Side-chain changes in a minibinder against a bacterial DUF3795 domain-containing protein

The starting design is a 93-residue minibinder that rests its first two helices against a bacterial DUF3795 domain-containing protein. All structures and binding outcomes here are computed, and none has been measured.

Target sequence: MQPVLSRCGYRCDLCLAYKPNVEKTPANQQILSDGWFKYFGFRIEAANIVCDGCMGDHLKLIDLACPVRPCVIEKGLQTCAACDEYVCEKLKERMVIFEEVKQRMRNDIPEDDYYYLIQPYENKRRLNYYKLTGEIIK

Starting design: SKMMLRRKVAKFVFEYLQEKGIKFAKEHGKLNRYLEQKAIDIVFDLMNNNKQLIALIDEVVEKGMSEEEYKKYIEERIQGVIDELKEKLKKVN

On binder helix 1, R7 lies against target T133 and G134, A10 meets target L132, K11 pairs with target E135, and F14 rests on target Y129 and I137. On helix 2, Y34 touches target F98, K38 pairs with target E99, Q37 and I40 meet target R125, and F44 and M47 reach target L132. Each mutant is made from the best design so far, the incumbent, and compared with it.

1. Does K11L weaken or strengthen predicted binding to the target? It weakens it, so the starting design stays. Binder K11 touches target T133 and forms a salt bridge with E135. Leucine cannot pair with a carboxylate, which may explain the loss, although the mutant has no reliable pose in which to check this.

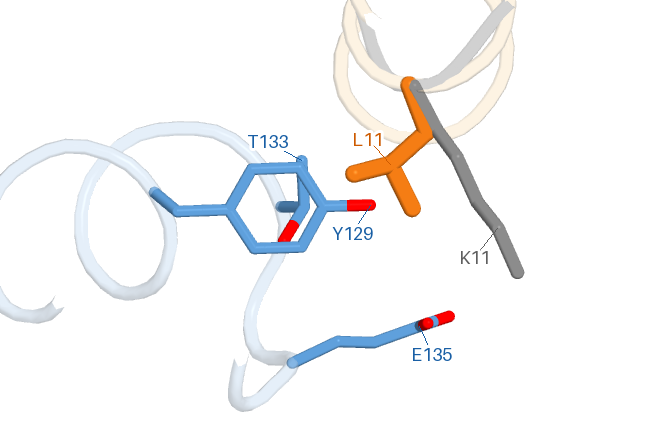
K11L is laid onto the earlier design's pose, with the old side chain gray, the new one orange and target Y129, T133 and E135 blue. These views use one predicted model apiece and draw its polar contacts as dashes; a bond that most other predictions lack is treated as absent in the text.

2. Is F44R a change I would regret ordering? Probably, since predicted binding gets far worse. Binder F44 sits against target R125, N128, Y129 and L132. Arginine would bring a positive charge into this partly nonpolar patch, beside the target's own R125. That mismatch is an inference, because the mutant cannot be placed with confidence.

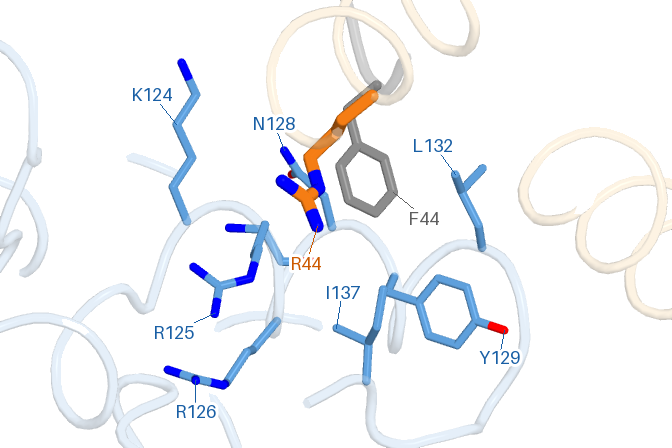
F44R is laid onto the earlier design's pose near target K124, R125, N128, Y129 and L132.

3. Is R7S predicted to improve on the incumbent? No, it is a large step backward. Binder R7 lies along target T133 and G134, where a helix gives way to a loop. Serine is probably too short to cover that surface, though the mutant's position on the target is uncertain.

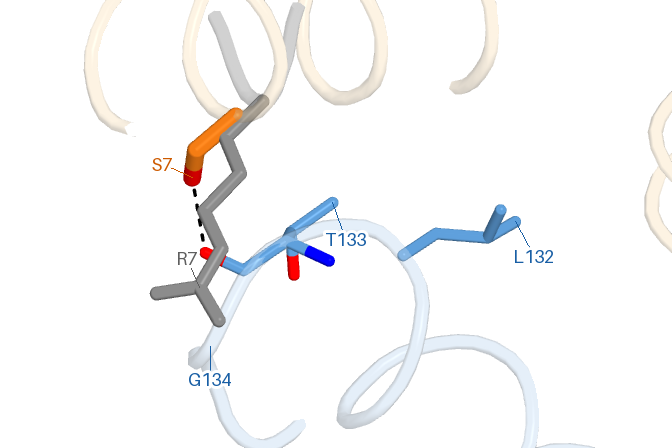
R7S is shown with target L132, T133 and G134.

4. How does the R7F mutant bind compared with the incumbent? It is predicted to bind far more weakly. Arginine's contact with target T133 and G134 gives way to no dependable arrangement. Phenylalanine is large, so bulk alone seems insufficient, and a rigid ring may fit this helix end less well than a flexible chain.

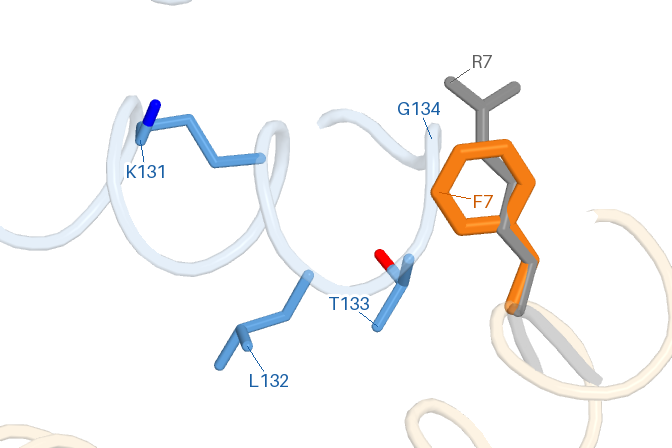
R7F is shown with target K131, L132, T133 and G134.

5. Should V60A be considered a gain-of-binding change? No, predicted binding is about the same, and valine stays. Position 60 is on binder helix 3, and neither valine nor alanine keeps in contact with the target, so trimming it presumably leaves the interface alone.

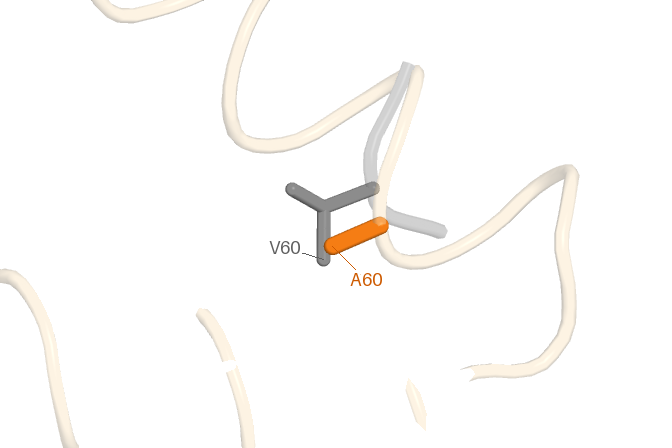
V60A is shown with no target residue close enough to draw.

6. Does R33F weaken or strengthen predicted binding? Neither, as it holds steady. Binder R33, on helix 2, only grazes target E111, Y114 and Y115, whereas phenylalanine settles against them. The contacts do not explain why this closer fit brings no benefit, and the change is not kept.

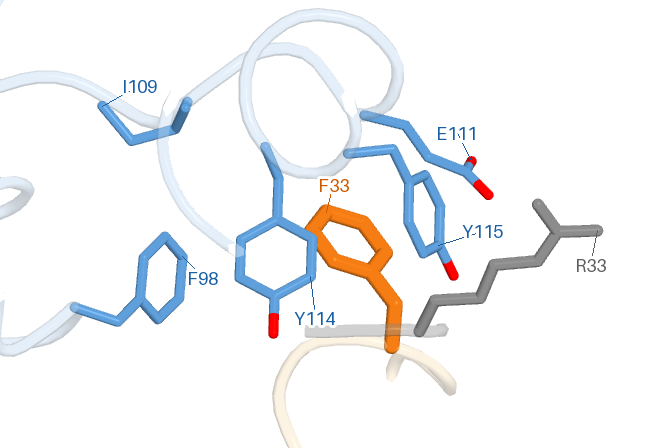
R33F is shown with target F98, E111, Y114 and Y115.

7. Would I regret ordering I40Y? Not really, since predicted binding is essentially unchanged. Binder I40 leans on target R125. Tyrosine keeps that contact, reaches target I137 and hydrogen-bonds to the backbone of R125 and Y129. The cost of taking its hydroxyl out of water may cancel the gain. Isoleucine stays.

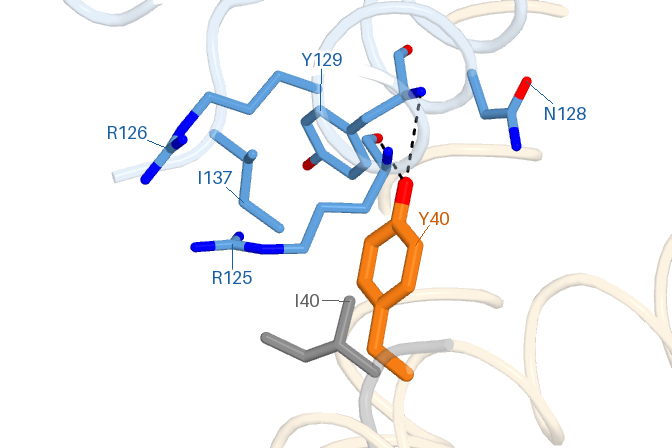
I40Y is shown with target R125, Y129 and I137.

8. Is E15K predicted to be an improvement on the incumbent? No, it is a step backward. Binder E15, on helix 1, only brushes target Y129, and the mutant has no trustworthy pose, so contacts do not explain the loss. One possibility is that a new positive charge a turn from binder K11 unsettles that part of the helix.

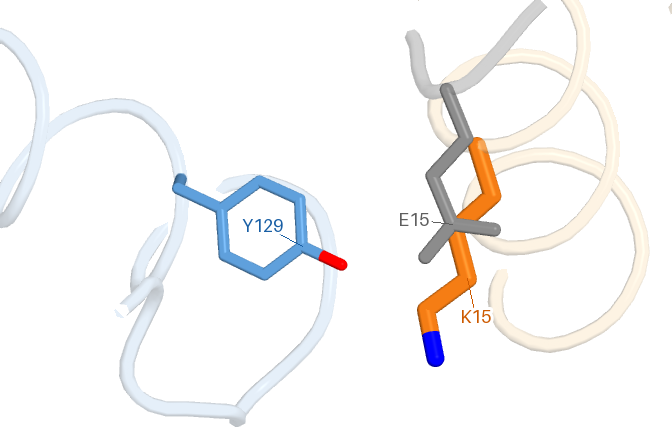
E15K is shown with target Y129.

9. How does R7V compare with the incumbent in binding the target? It is expected to bind far more weakly. Valine is short and branches close to the backbone, so it probably cannot follow arginine along target T133 and G134. It also tends to suit helices less well. No convincing pose is available to test either idea.

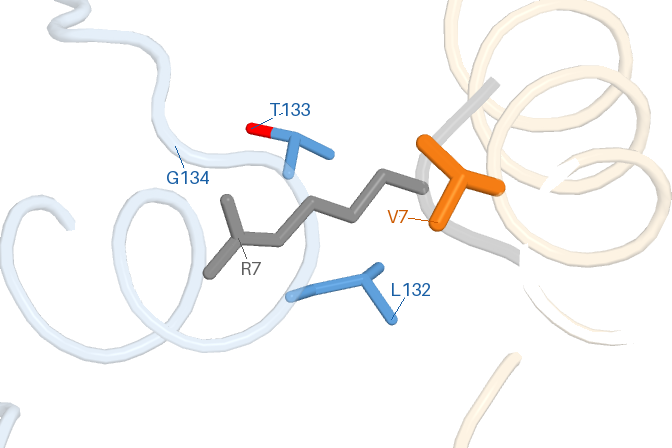
R7V is shown with target L132, T133 and G134.

10. Should F44L count as a gain-of-binding change? Yes, the predicted gain is large, and this mutant becomes the incumbent. Leucine keeps phenylalanine's contacts with target R125, N128 and Y129 but gives up L132. Meanwhile, binder D41 gains a salt bridge with target R125, and binder N48 comes to rest on target L132. A smaller side chain that remains nonpolar, unlike arginine, may let helix 2 seat more closely.

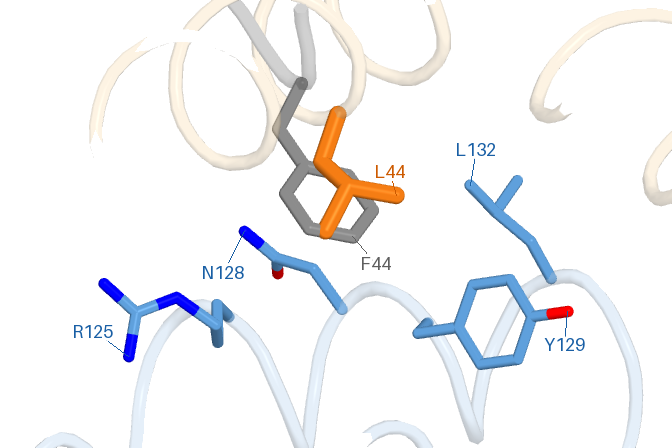
F44L is shown with target R125, N128, Y129 and L132.

11. Does Q37L weaken or strengthen modelled binding? Neither, so glutamine stays. In the incumbent, binder Q37 touches target Y114 and R125 and hydrogen-bonds to R125. Leucine touches both without the hydrogen bond, suggesting that the bond adds little or that nonpolar contact makes up for it.

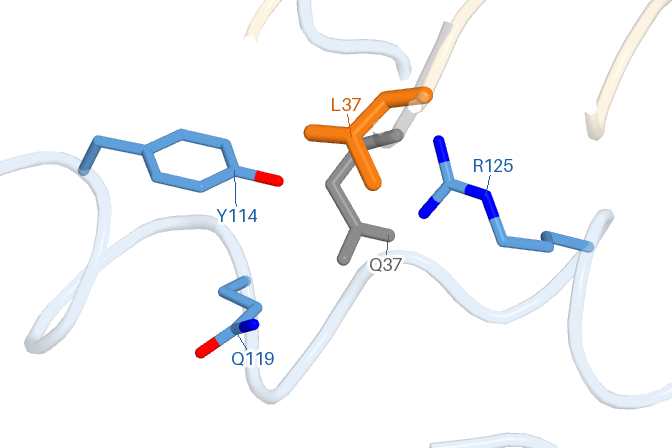
Q37L is shown with target Y114, Q119 and R125.

12. Is N48M a change I would regret ordering? No, it improves predicted binding and joins F44L in the incumbent. Binder N48, on helix 2, reaches only target L132, while methionine also extends to Y86, N128 and K131. Its flexible, nonpolar chain plausibly suits a surface offering a leucine, an aromatic ring and the hydrocarbon stem of a lysine.

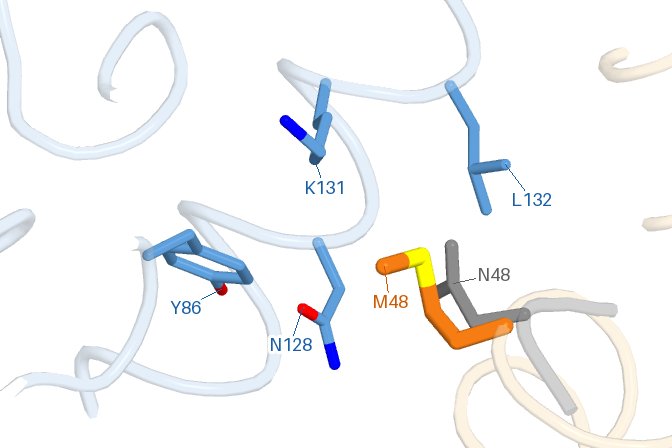
N48M is shown with target Y86, N128, K131 and L132.

13. Is M48W predicted to improve on the incumbent? No, it is a step backward, and methionine stays. Tryptophan still meets target N128, K131 and L132 but loses Y86, and a salt bridge between binder D45 and target K124 disappears. The broad, stiff ring may fit this surface poorly and displace its neighbours.

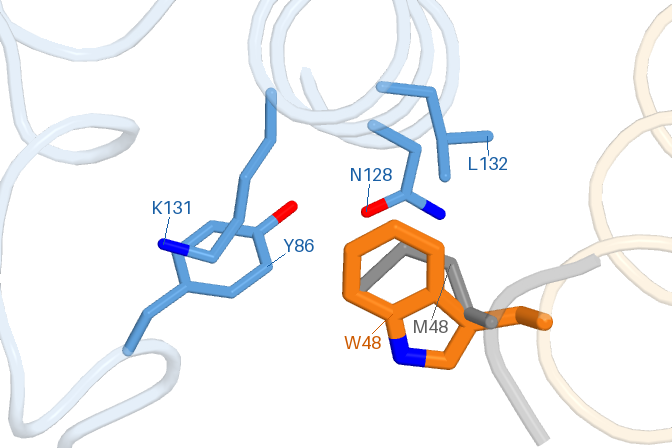
M48W is shown with target Y86, N128, K131 and L132.

14. How does the K11W mutant bind compared with the incumbent? It is predicted to bind far more weakly. The change removes the lysine that touches target T133 and pairs with E135, and the mutant finds no reliable placement. Since leucine also loses ground here, the positive charge is probably what this position needs.

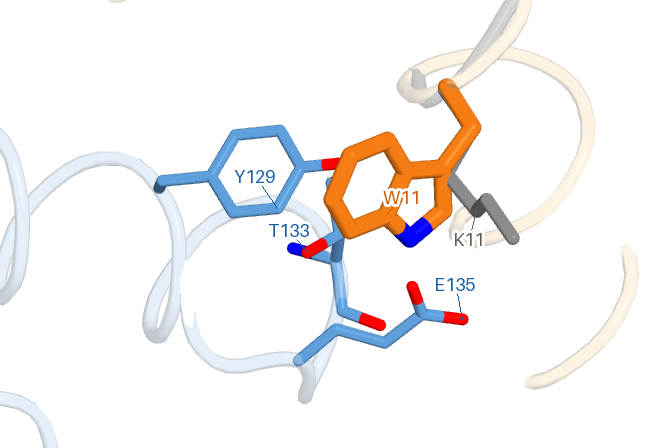
K11W is laid onto the earlier design's pose near target Y129, T133 and E135.

15. Should R33M be considered a gain-of-binding change? No, it is predicted to be neutral, and arginine stays. In this incumbent, binder R33 lies against target E111 and Y115 and forms a salt bridge with E111. Methionine loses the bridge but touches both residues and Y114 as well. Together with R33F, this suggests a tolerant position.

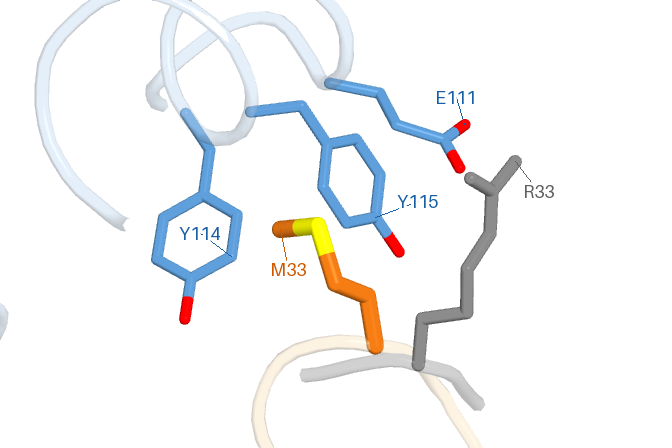
R33M is shown with target E111, Y114 and Y115.

16. Does N93T weaken or strengthen predicted binding? Neither, and the change is not kept. N93, the binder's last residue, only skims target K102, and threonine makes no lasting contact. Binder D41 also stops nestling against target R125, apparently at little cost. The chain's end seems to contribute little.

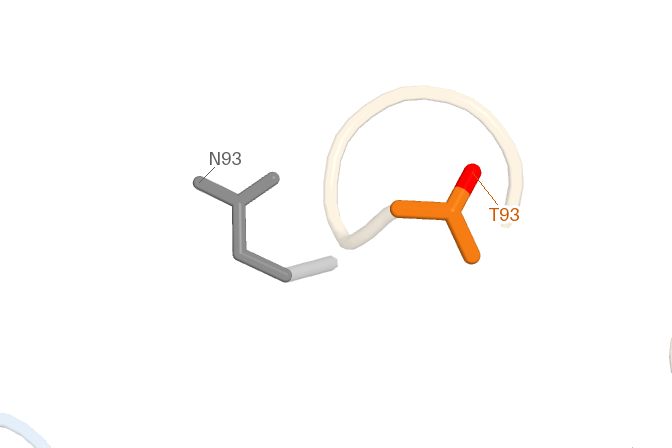
N93T is shown with no target residue close enough to draw.

17. Would I regret ordering R7Q? Not really, since predicted binding is about the same, though arginine stays. Glutamine keeps the contact with target T133 and lets go of G134. A fairly long, flexible, polar chain may suffice even without a charge. However, serine, phenylalanine and valine are tested only in the starting design, so the improved helix 2 could also be cushioning this change.

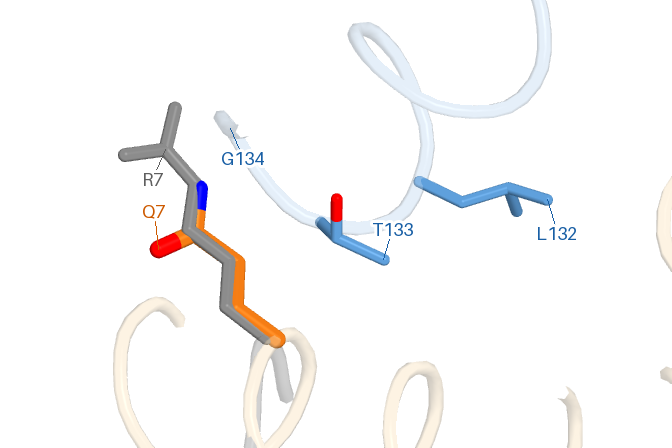
R7Q is shown with target L132, T133 and G134.

18. Is Y34E predicted to be an improvement on the incumbent? Yes, and it becomes the new incumbent. Glutamate keeps tyrosine's contact with target F98 and adds a salt bridge with K102, a likely source of the gain. Neighbouring shifts may contribute too. Binder R33 now touches target Y114, and binder Q37 moves its hydrogen bond from target R125 to Y114. Binder D41 no longer lies near the like charge of target E122, and it sits less snugly on R125 while keeping their salt bridge.

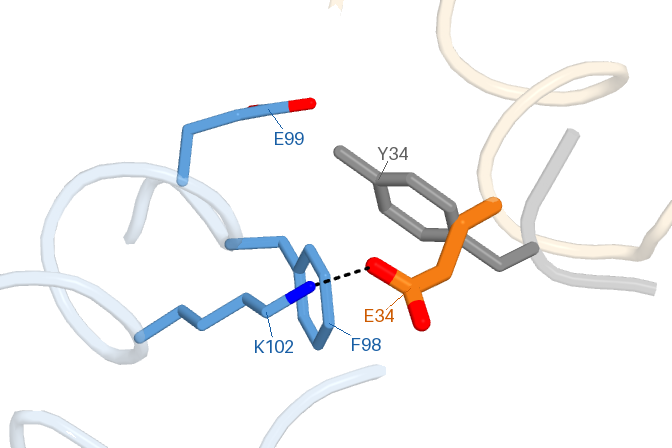
Y34E is shown with target F98, E99 and K102.

The best design overall carries F44L, N48M and Y34E. It is predicted to bind far better than the start, and its interface is modelled with confidence.

Final design: SKMMLRRKVAKFVFEYLQEKGIKFAKEHGKLNRELEQKAIDIVLDLMMNNKQLIALIDEVVEKGMSEEEYKKYIEERIQGVIDELKEKLKKVN

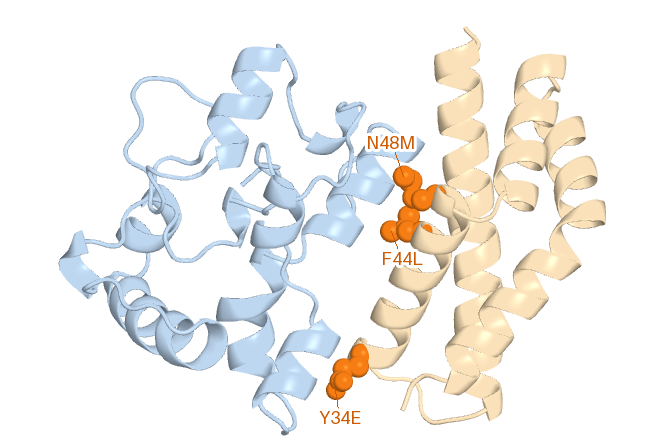
The final complex is shown with the target pale blue, the binder pale orange and the changed side chains E34, L44 and M48 as orange spheres.

On binder helix 2, the predictions favor moderately sized nonpolar side chains: leucine at 44 against target R125, N128 and Y129, and methionine at 48 against target Y86, N128, K131 and L132. They also favor glutamate at 34, facing target K102. The salt bridge from binder D41 to target R125 accompanies the improvement, but no mutant tests it alone.

On helix 1, they favor lysine at 11, opposite target E135, and a long, flexible, polar residue at 7, beside target T133. Arginine serves there, as does glutamine in an improved design. The changes tried at binder positions 33, 37, 40, 60 and 93 make little difference, even when they add contacts. The choices to avoid, by these predictions, are arginine or phenylalanine at 44, tryptophan at 48, nonpolar replacements at 11, lysine at 15, and short or aromatic side chains at 7.